# A nanobody against a bacterial HIT domain-containing protein

The target is a bacterial HIT domain-containing protein: MYHYRKTRKSYRALNASDTTKPVCTLCDEDNKPRIIRETTTMILLPNRVSYDIFEGMRVVEHLMIVPKRHVEHIEDFTNQEKMDFMSLAGEFEMKGFNVYARGAKSATRSVAHQHTHLIKTDNKKAKSVVYIAKPHILIRT

The starting nanobody, numbered sequentially along its chain: QVQLQESGGGLVQPGGSLRLSCAASGTQLSKTYNGWYRQAPGKERELVASITLTGIAFYAESVEGRFTISRDNVKNTLYLQMNSLKPEDTAMYYCRDFNSGSWGQGTQVTVSS

Backbone model:
Amino acid sequence: MYHYRKTRKSYRALNASDTTKPVCTLCDEDNKPRIIRETTTMILLPNRVSYDIFEGMRVVEHLMIVPKRHVEHIEDFTNQEKMDFMSLAGEFEMKGFNVYARGAKSATRSVAHQHTHLIKTDNKKAKSVVYIAKPHILIRT
Amino acid sequence: QVQLQESGGGLVQPGGSLRLSCAASGTQLSKTYNGWYRQAPGKERELVASITLTGIAFYAESVEGRFTISRDNVKNTLYLQMNSLKPEDTAMYYCRDFNSGSWGQGTQVTVSS
Repeated sequence: MYHYRKTRKSYRALNASDTTKPVCTLCDEDNKPRIIRETTTMILLPNRVSYDIFEGMRVVEHLMIVPKRHVEHIEDFTNQEKMDFMSLAGEFEMKGFNVYARGAKSATRSVAHQHTHLIKTDNKKAKSVVYIAKPHILIRT
Repeated sequence: QVQLQESGGGLVQPGGSLRLSCAASGTQLSKTYNGWYRQAPGKERELVASITLTGIAFYAESVEGRFTISRDNVKNTLYLQMNSLKPEDTAMYYCRDFNSGSWGQGTQVTVSS
């Protein structure tokens, strides 16, 4: 997955300007106005800064399934959380979403509160993706 | 500057239908998350329906099967089709752009015999 250069700049600016960041951004009450769907134990949120490319294809929709309780691993879900999670995941799988969560020790997992990405692409495989980072160009094919 | 203008409210008998419209300017509704809220007298504003970038719709349980949210991307307009209306649907209805947090001014729906 990648962010476009413009999107990456916005992402960095957002994180750099936050001087009163709460301990867990996904527990933050500021998310309530952004909830687009809710179950007993789970909320569905748009990602603040969506991926632009996933598996070499353009992303057209990027949502997250987030447990209401501060829980860090799927292994630690209650039975009701497991049921709600699998129901949402299955519903979105049938709508063409990739269901994706980073592993517990992934180097790119910056938020400990468990969240599962729902990523829909346009299904048009790009021939090449060029990543440009100063002072060089990195090409990944 | 995002501006949202609701219309289509009114007085209707139980079992009747109404179609609410929300015309948007200053944003493209196809590029934002948007939806309808309602507020009955003495109650908090509640989410009624939402629609995603690709047109996936969600509904409050109290309106599921009776209400339909839709978006016309050419007219940049959000709709709420309300069928089988009940007295408990009486409220001020607001559209909202979730990305900017902007609200419309609201349109009153009154369901009474």

All structures and binding outcomes here come from prediction, and none has been measured.

## CDR1 and CDR2 around target E61

Under the first changes, Y to L at position 33 and I to L at position 56, predicted affinity goes down. The binder's Y33 lies against target I36, P46, E61 and L63 and hydrogen-bonds to E61. Leucine, shorter and without a hydroxyl, reaches only I36 and P46. Position 56 still meets target K95 and F97, so position 33 is the likelier cause. The starting design remains the running best.

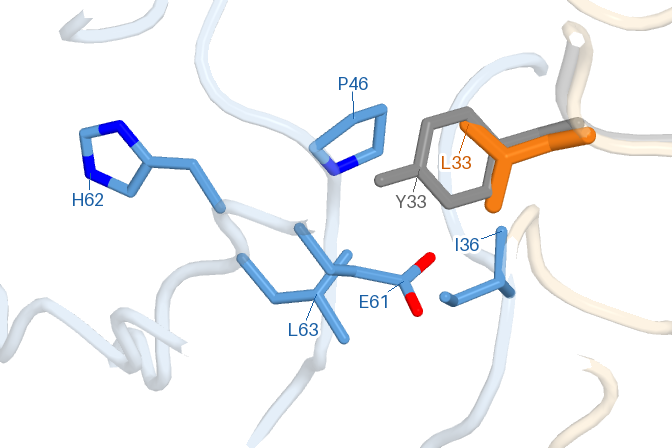
Y to L at position 33 near target I36, P46 and E61, with the old side chain gray, the new one orange and target residues blue. Throughout, dashed lines are the polar contacts of just the one model drawn; the discussion ignores those that don't recur across predictions.

The binder bearing Y to N at position 33 and L to F at position 53 is predicted to stick far worse than the running best. It has no reliable placement, so its contacts cannot be read. Both original residues hydrogen-bond to target E61, L53 through its backbone, and either change might disturb that arrangement.

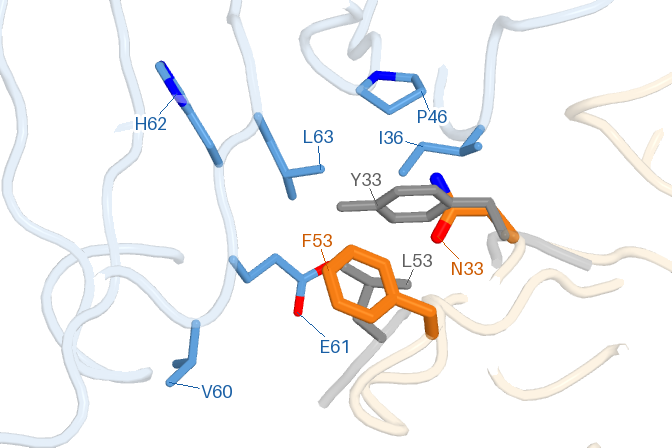
Y to N at position 33 and L to F at position 53, near target P46, V60 and E61.

Introducing S to Y at position 50 and T to L at position 52 leaves predicted affinity about unchanged. Y50 gives up serine's hydrogen bond to the target I36 backbone and forms one to R37. L52 trades threonine's bond to target E61 for contact with E61, L63 and F97. Meanwhile, the binder's F58 loses I36, R37 and L44. Gains and losses may cancel, and neither change is kept.

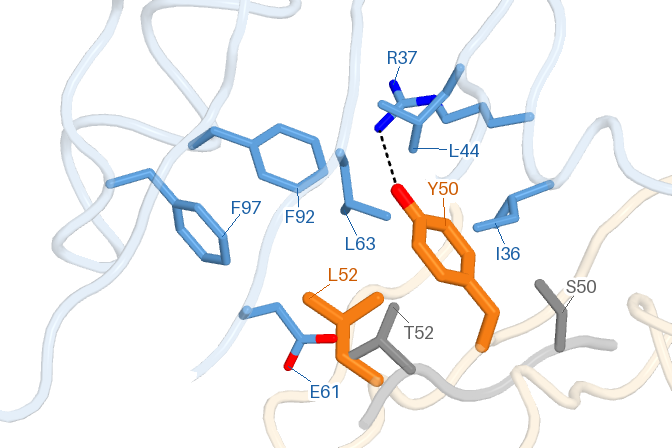
S to Y at position 50 and T to L at position 52, near target I36, R37 and E61.

## CDR1, CDR3 and the target stretch from P33 to I36

Under Q to P at position 28 and F to Y at position 98, predicted affinity holds steady. Position 28 makes no lasting contact either way. The binder's F98 rests on target I36, while tyrosine also reaches P33 and R34 and hydrogen-bonds to the I35 backbone. These extra contacts bring no evident gain, and the running best stands.

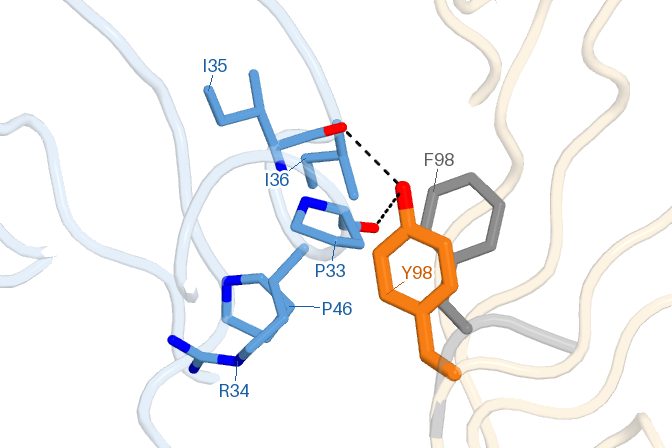
F to Y at position 98, near target P33, R34, I35 and I36.

The binder bearing Q to P at position 28 and L to I at position 29 is expected to stick about as well as the running best. Neither position engages the target steadily, before or after, which probably explains the tolerance. Neither change is kept.

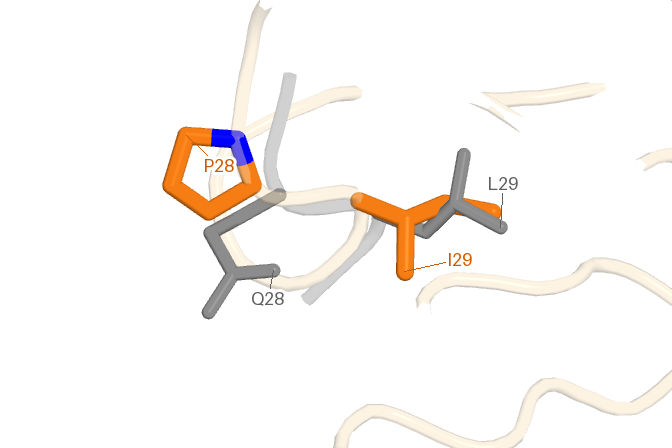
Q to P at position 28 and L to I at position 29, with no target residue close enough to draw.

Introducing Y to S at position 33 and F to Y at position 98 decreases predicted affinity. Y98 again bonds to the target I35 backbone, but the small serine only grazes I36 and P46 and loses E61 and L63. Since Y98 was tolerated earlier, the missing tyrosine at position 33 is the likely cause.

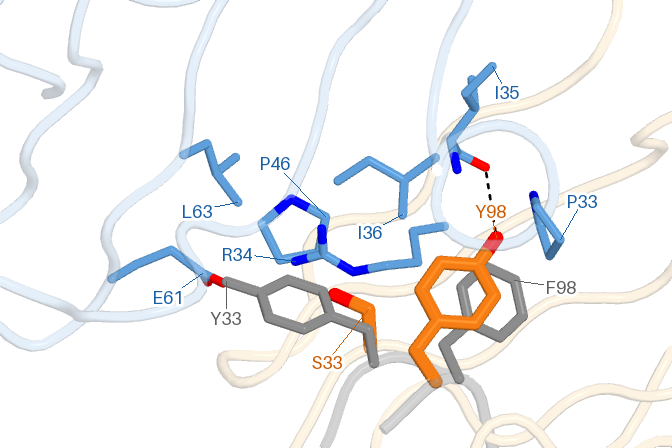
Y to S at position 33 and F to Y at position 98, near target I35, I36, P46 and E61.

## CDR2 between target R37, E61 and K95

Under T to N at position 52 and I to Y at position 56, predicted affinity goes down sharply, and no dependable pose emerges. In the running best, T52 bonds to target E61 and I56 lies against K95 and F97. A bulky ring may crowd the latter site, but the two changes cannot be separated.

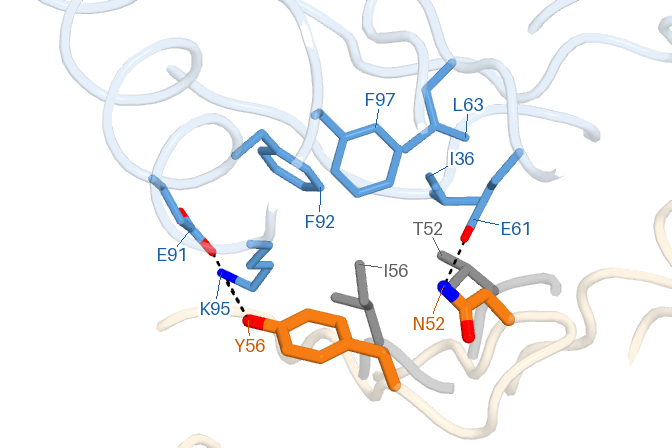
T to N at position 52 and I to Y at position 56, near target E61, K95 and F97.

The binder bearing F to Y at position 58 and R to Y at position 96 is predicted to stick about as well as the running best. F58 touches target I36, R37, L44 and F92, whereas Y58 keeps only R37, suggesting that the hydrophobic contacts are dispensable. Y96 preserves arginine's contact with target P33 and its hydrogen bond to that backbone, so a positive charge seems unnecessary there. The pair is set aside.

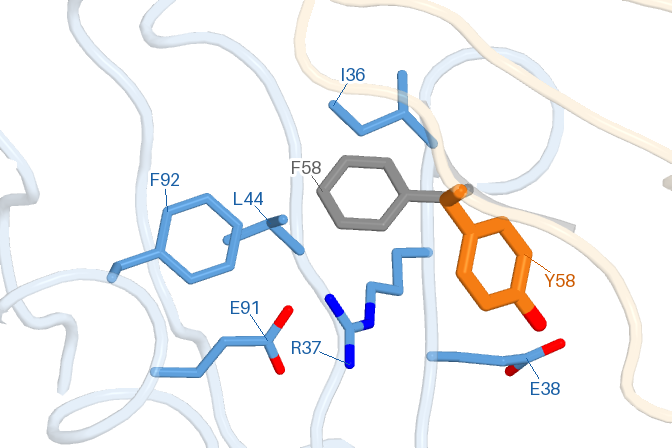
F to Y at position 58, near target I36, R37, L44 and F92.

Introducing L to K at position 53 and F to I at position 58 leaves predicted affinity about the same. Despite its opposite charge, K53 hardly meets target E61, and the backbone hydrogen bond is lost. I58 retains target I36, R37 and F92. New backbone bonds, from binder A57 to target K95 and binder Y59 to target R37, may compensate. The starting design is still the running best.

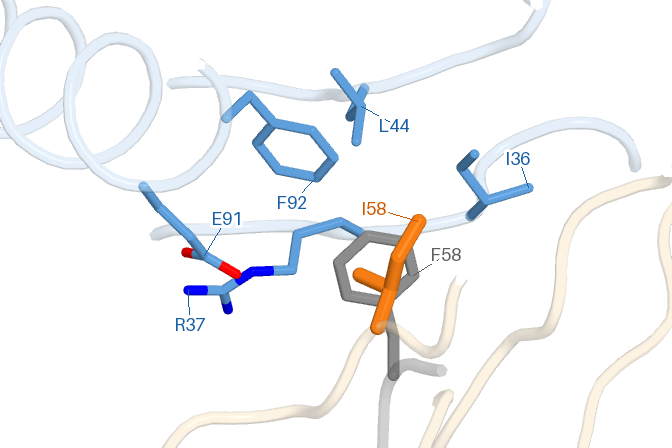
F to I at position 58, near target I36, R37 and F92.

Under T to I at position 52 and F to N at position 58, predicted affinity goes up. I52 replaces the hydrogen bond to target E61 with nonpolar contact, while other binder residues still supply polar partners. N58 gives up the ring's hydrophobic contacts and hydrogen-bonds to target R37, a natural partner for an amide oxygen. Either change could carry the gain, and both enter the new running best.

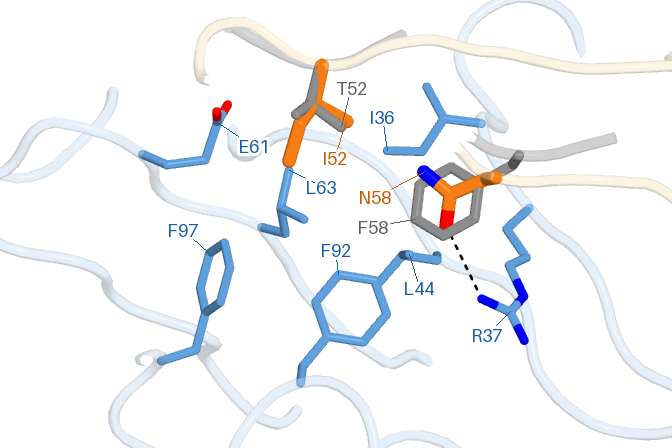
T to I at position 52 and F to N at position 58, near target R37, E61 and L63.

## CDR2 and its partners in CDR3 and CDR1

The binder bearing I to V at position 56 and R to H at position 96 is predicted to stick worse than the running best. The shorter V56 keeps target K95 but exchanges F97 for F92. H96 only brushes target P33 and loses the bond to its backbone. Both arginine and tyrosine make that bond, so histidine may lack the reach, though V56 could share the blame.

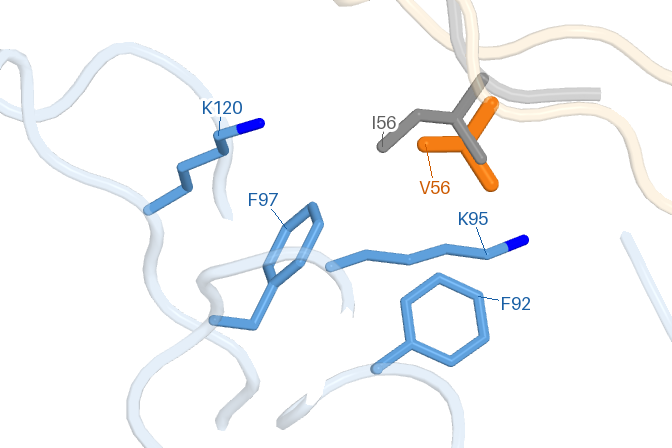
I to V at position 56, near target F92, K95 and F97.

Introducing I to H at position 52 and I to Y at position 56 greatly decreases predicted affinity, leaving no trustworthy pose. Rings replace aliphatic side chains that sit against target E61 and against K95 and F97, respectively. Y56 has now accompanied two large drops, but each also put a new polar residue at position 52, so the cause stays open.

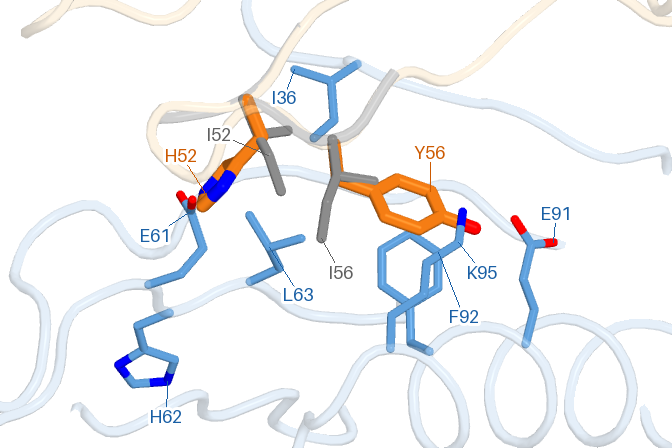
I to H at position 52 and I to Y at position 56, laid onto the earlier design's pose near target E61, L63 and K95.

Under A to G at position 57 and N to D at position 99, predicted affinity goes up. Position 57 only skims target K95 in either form, and position 99 has no stable contact. The binder's I52 now also reaches target L63, but it did so in the weaker design with V56 and H96, so the contacts do not explain the gain. Both changes are carried forward.

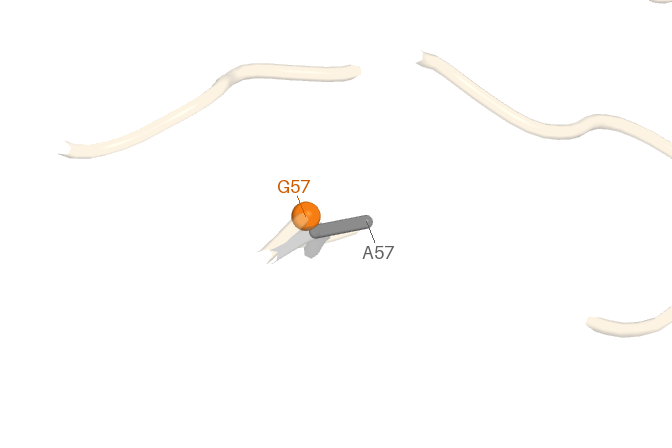
A to G at position 57, with no target residue close enough to draw.

The binder bearing I to V at position 52 and F to L at position 98 is predicted to stick better than the running best. V52 keeps target E61 and L63 with a smaller side chain. F98 by now touches target R34 and I36, and leucine keeps only R34. Less bulk may let the surfaces settle together, although neither change is isolated. This design becomes the running best.

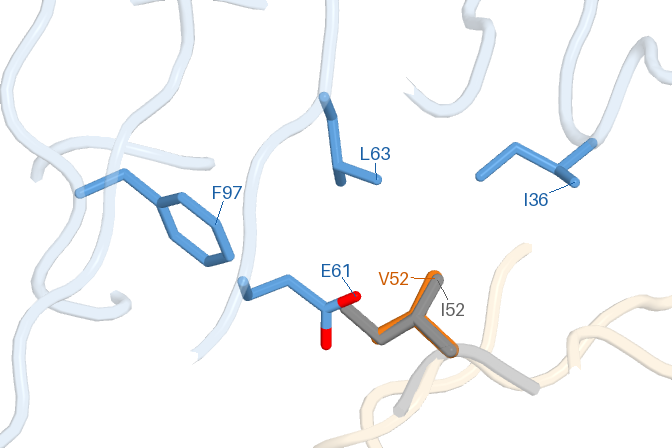
I to V at position 52, near target E61 and L63.

Introducing V to P at position 52 and N to A at position 58 sharply decreases predicted affinity, and the binder cannot be placed with confidence. Proline may distort the CDR2 backbone beside target E61 and L63, while alanine cannot supply asparagine's side-chain hydrogen bond to target R37.

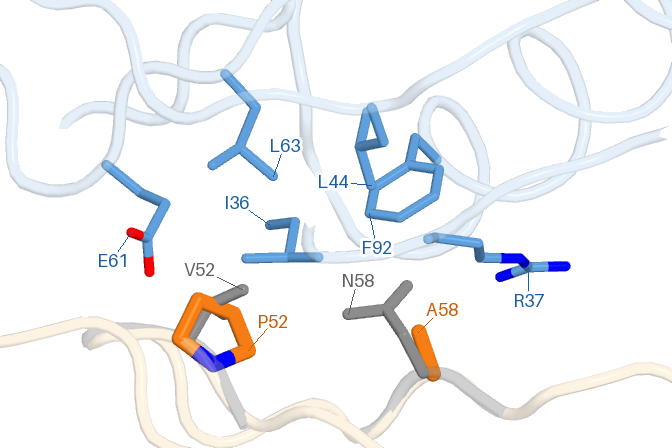
V to P at position 52 and N to A at position 58, laid onto the earlier design's pose near target R37, E61 and L63.

Under Y to M at position 33 and Y to I at position 59, predicted affinity goes down steeply. Methionine touches target I36 and P46 but loses L63 and E61, including the hydrogen bond. Position 59 loses only a faint contact with target R37. This again points to Y33, although I59 may contribute.

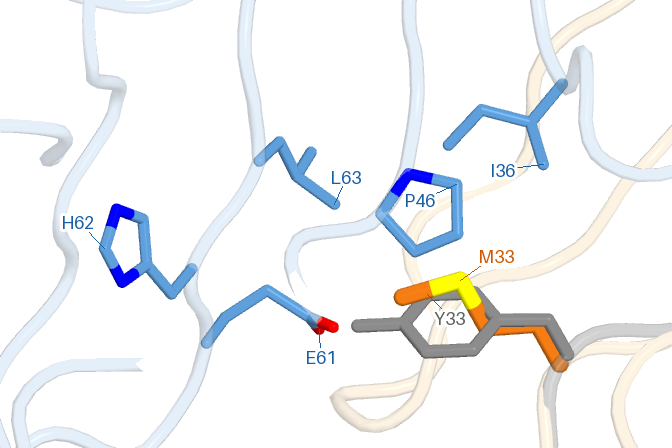
Y to M at position 33, near target I36, P46, E61 and L63.

## What the target asks of a binder

The best design overall carries V52, G57, N58, L98 and D99. It has a confidently modelled interface and is predicted to bind far better than the start.

Its sequence is: QVQLQESGGGLVQPGGSLRLSCAASGTQLSKTYNGWYRQAPGKERELVASIVLTGIGNYAESVEGRFTISRDNVKNTLYLQMNSLKPEDTAMYYCRDLDSGSWGQGTQVTVSS

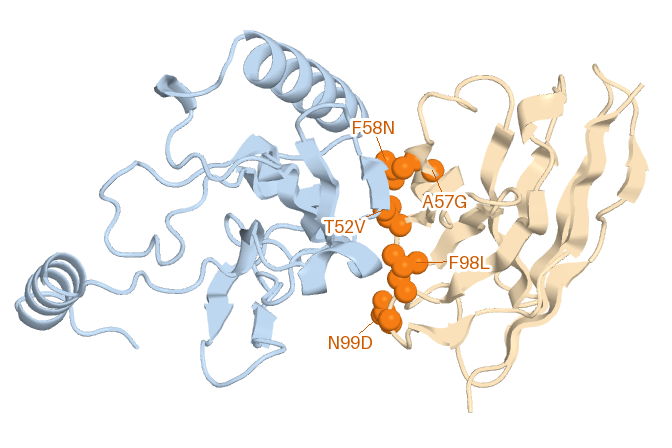
The final complex, with the target pale blue, the binder pale orange and side chains that differ from the start as orange spheres.

The predictions favor a binder organized around target E61, with hydrogen bonds from Y33, the L53 backbone, and both the side chain and backbone of T54. Tyrosine suits position 33, apparently because its ring covers target P46 and L63 while its hydroxyl reaches E61. Beside it, position 52 does best with a compact, branched hydrophobic residue such as valine.

Around this center, the favored binder sets L47 and S50 against target I36, I56 against K95 and F97, and L98 against R34. Position 58 accepts several side chains, with the best designs using asparagine to bond to target R37. Position 96 seems to need a long hydrogen-bond donor, arginine or tyrosine, for the target P33 backbone. G57 and D99 are favored together for reasons that remain unclear.

The predictions argue most consistently against replacing Y33. They also caution against N, H or P at position 52, Y or V at 56, F at 53, A at 58, I at 59 and H at 96, though each was seen only alongside another change. Extra contacts alone do not reliably raise predicted affinity, and the favored design has smaller side chains than the start at positions 58 and 98.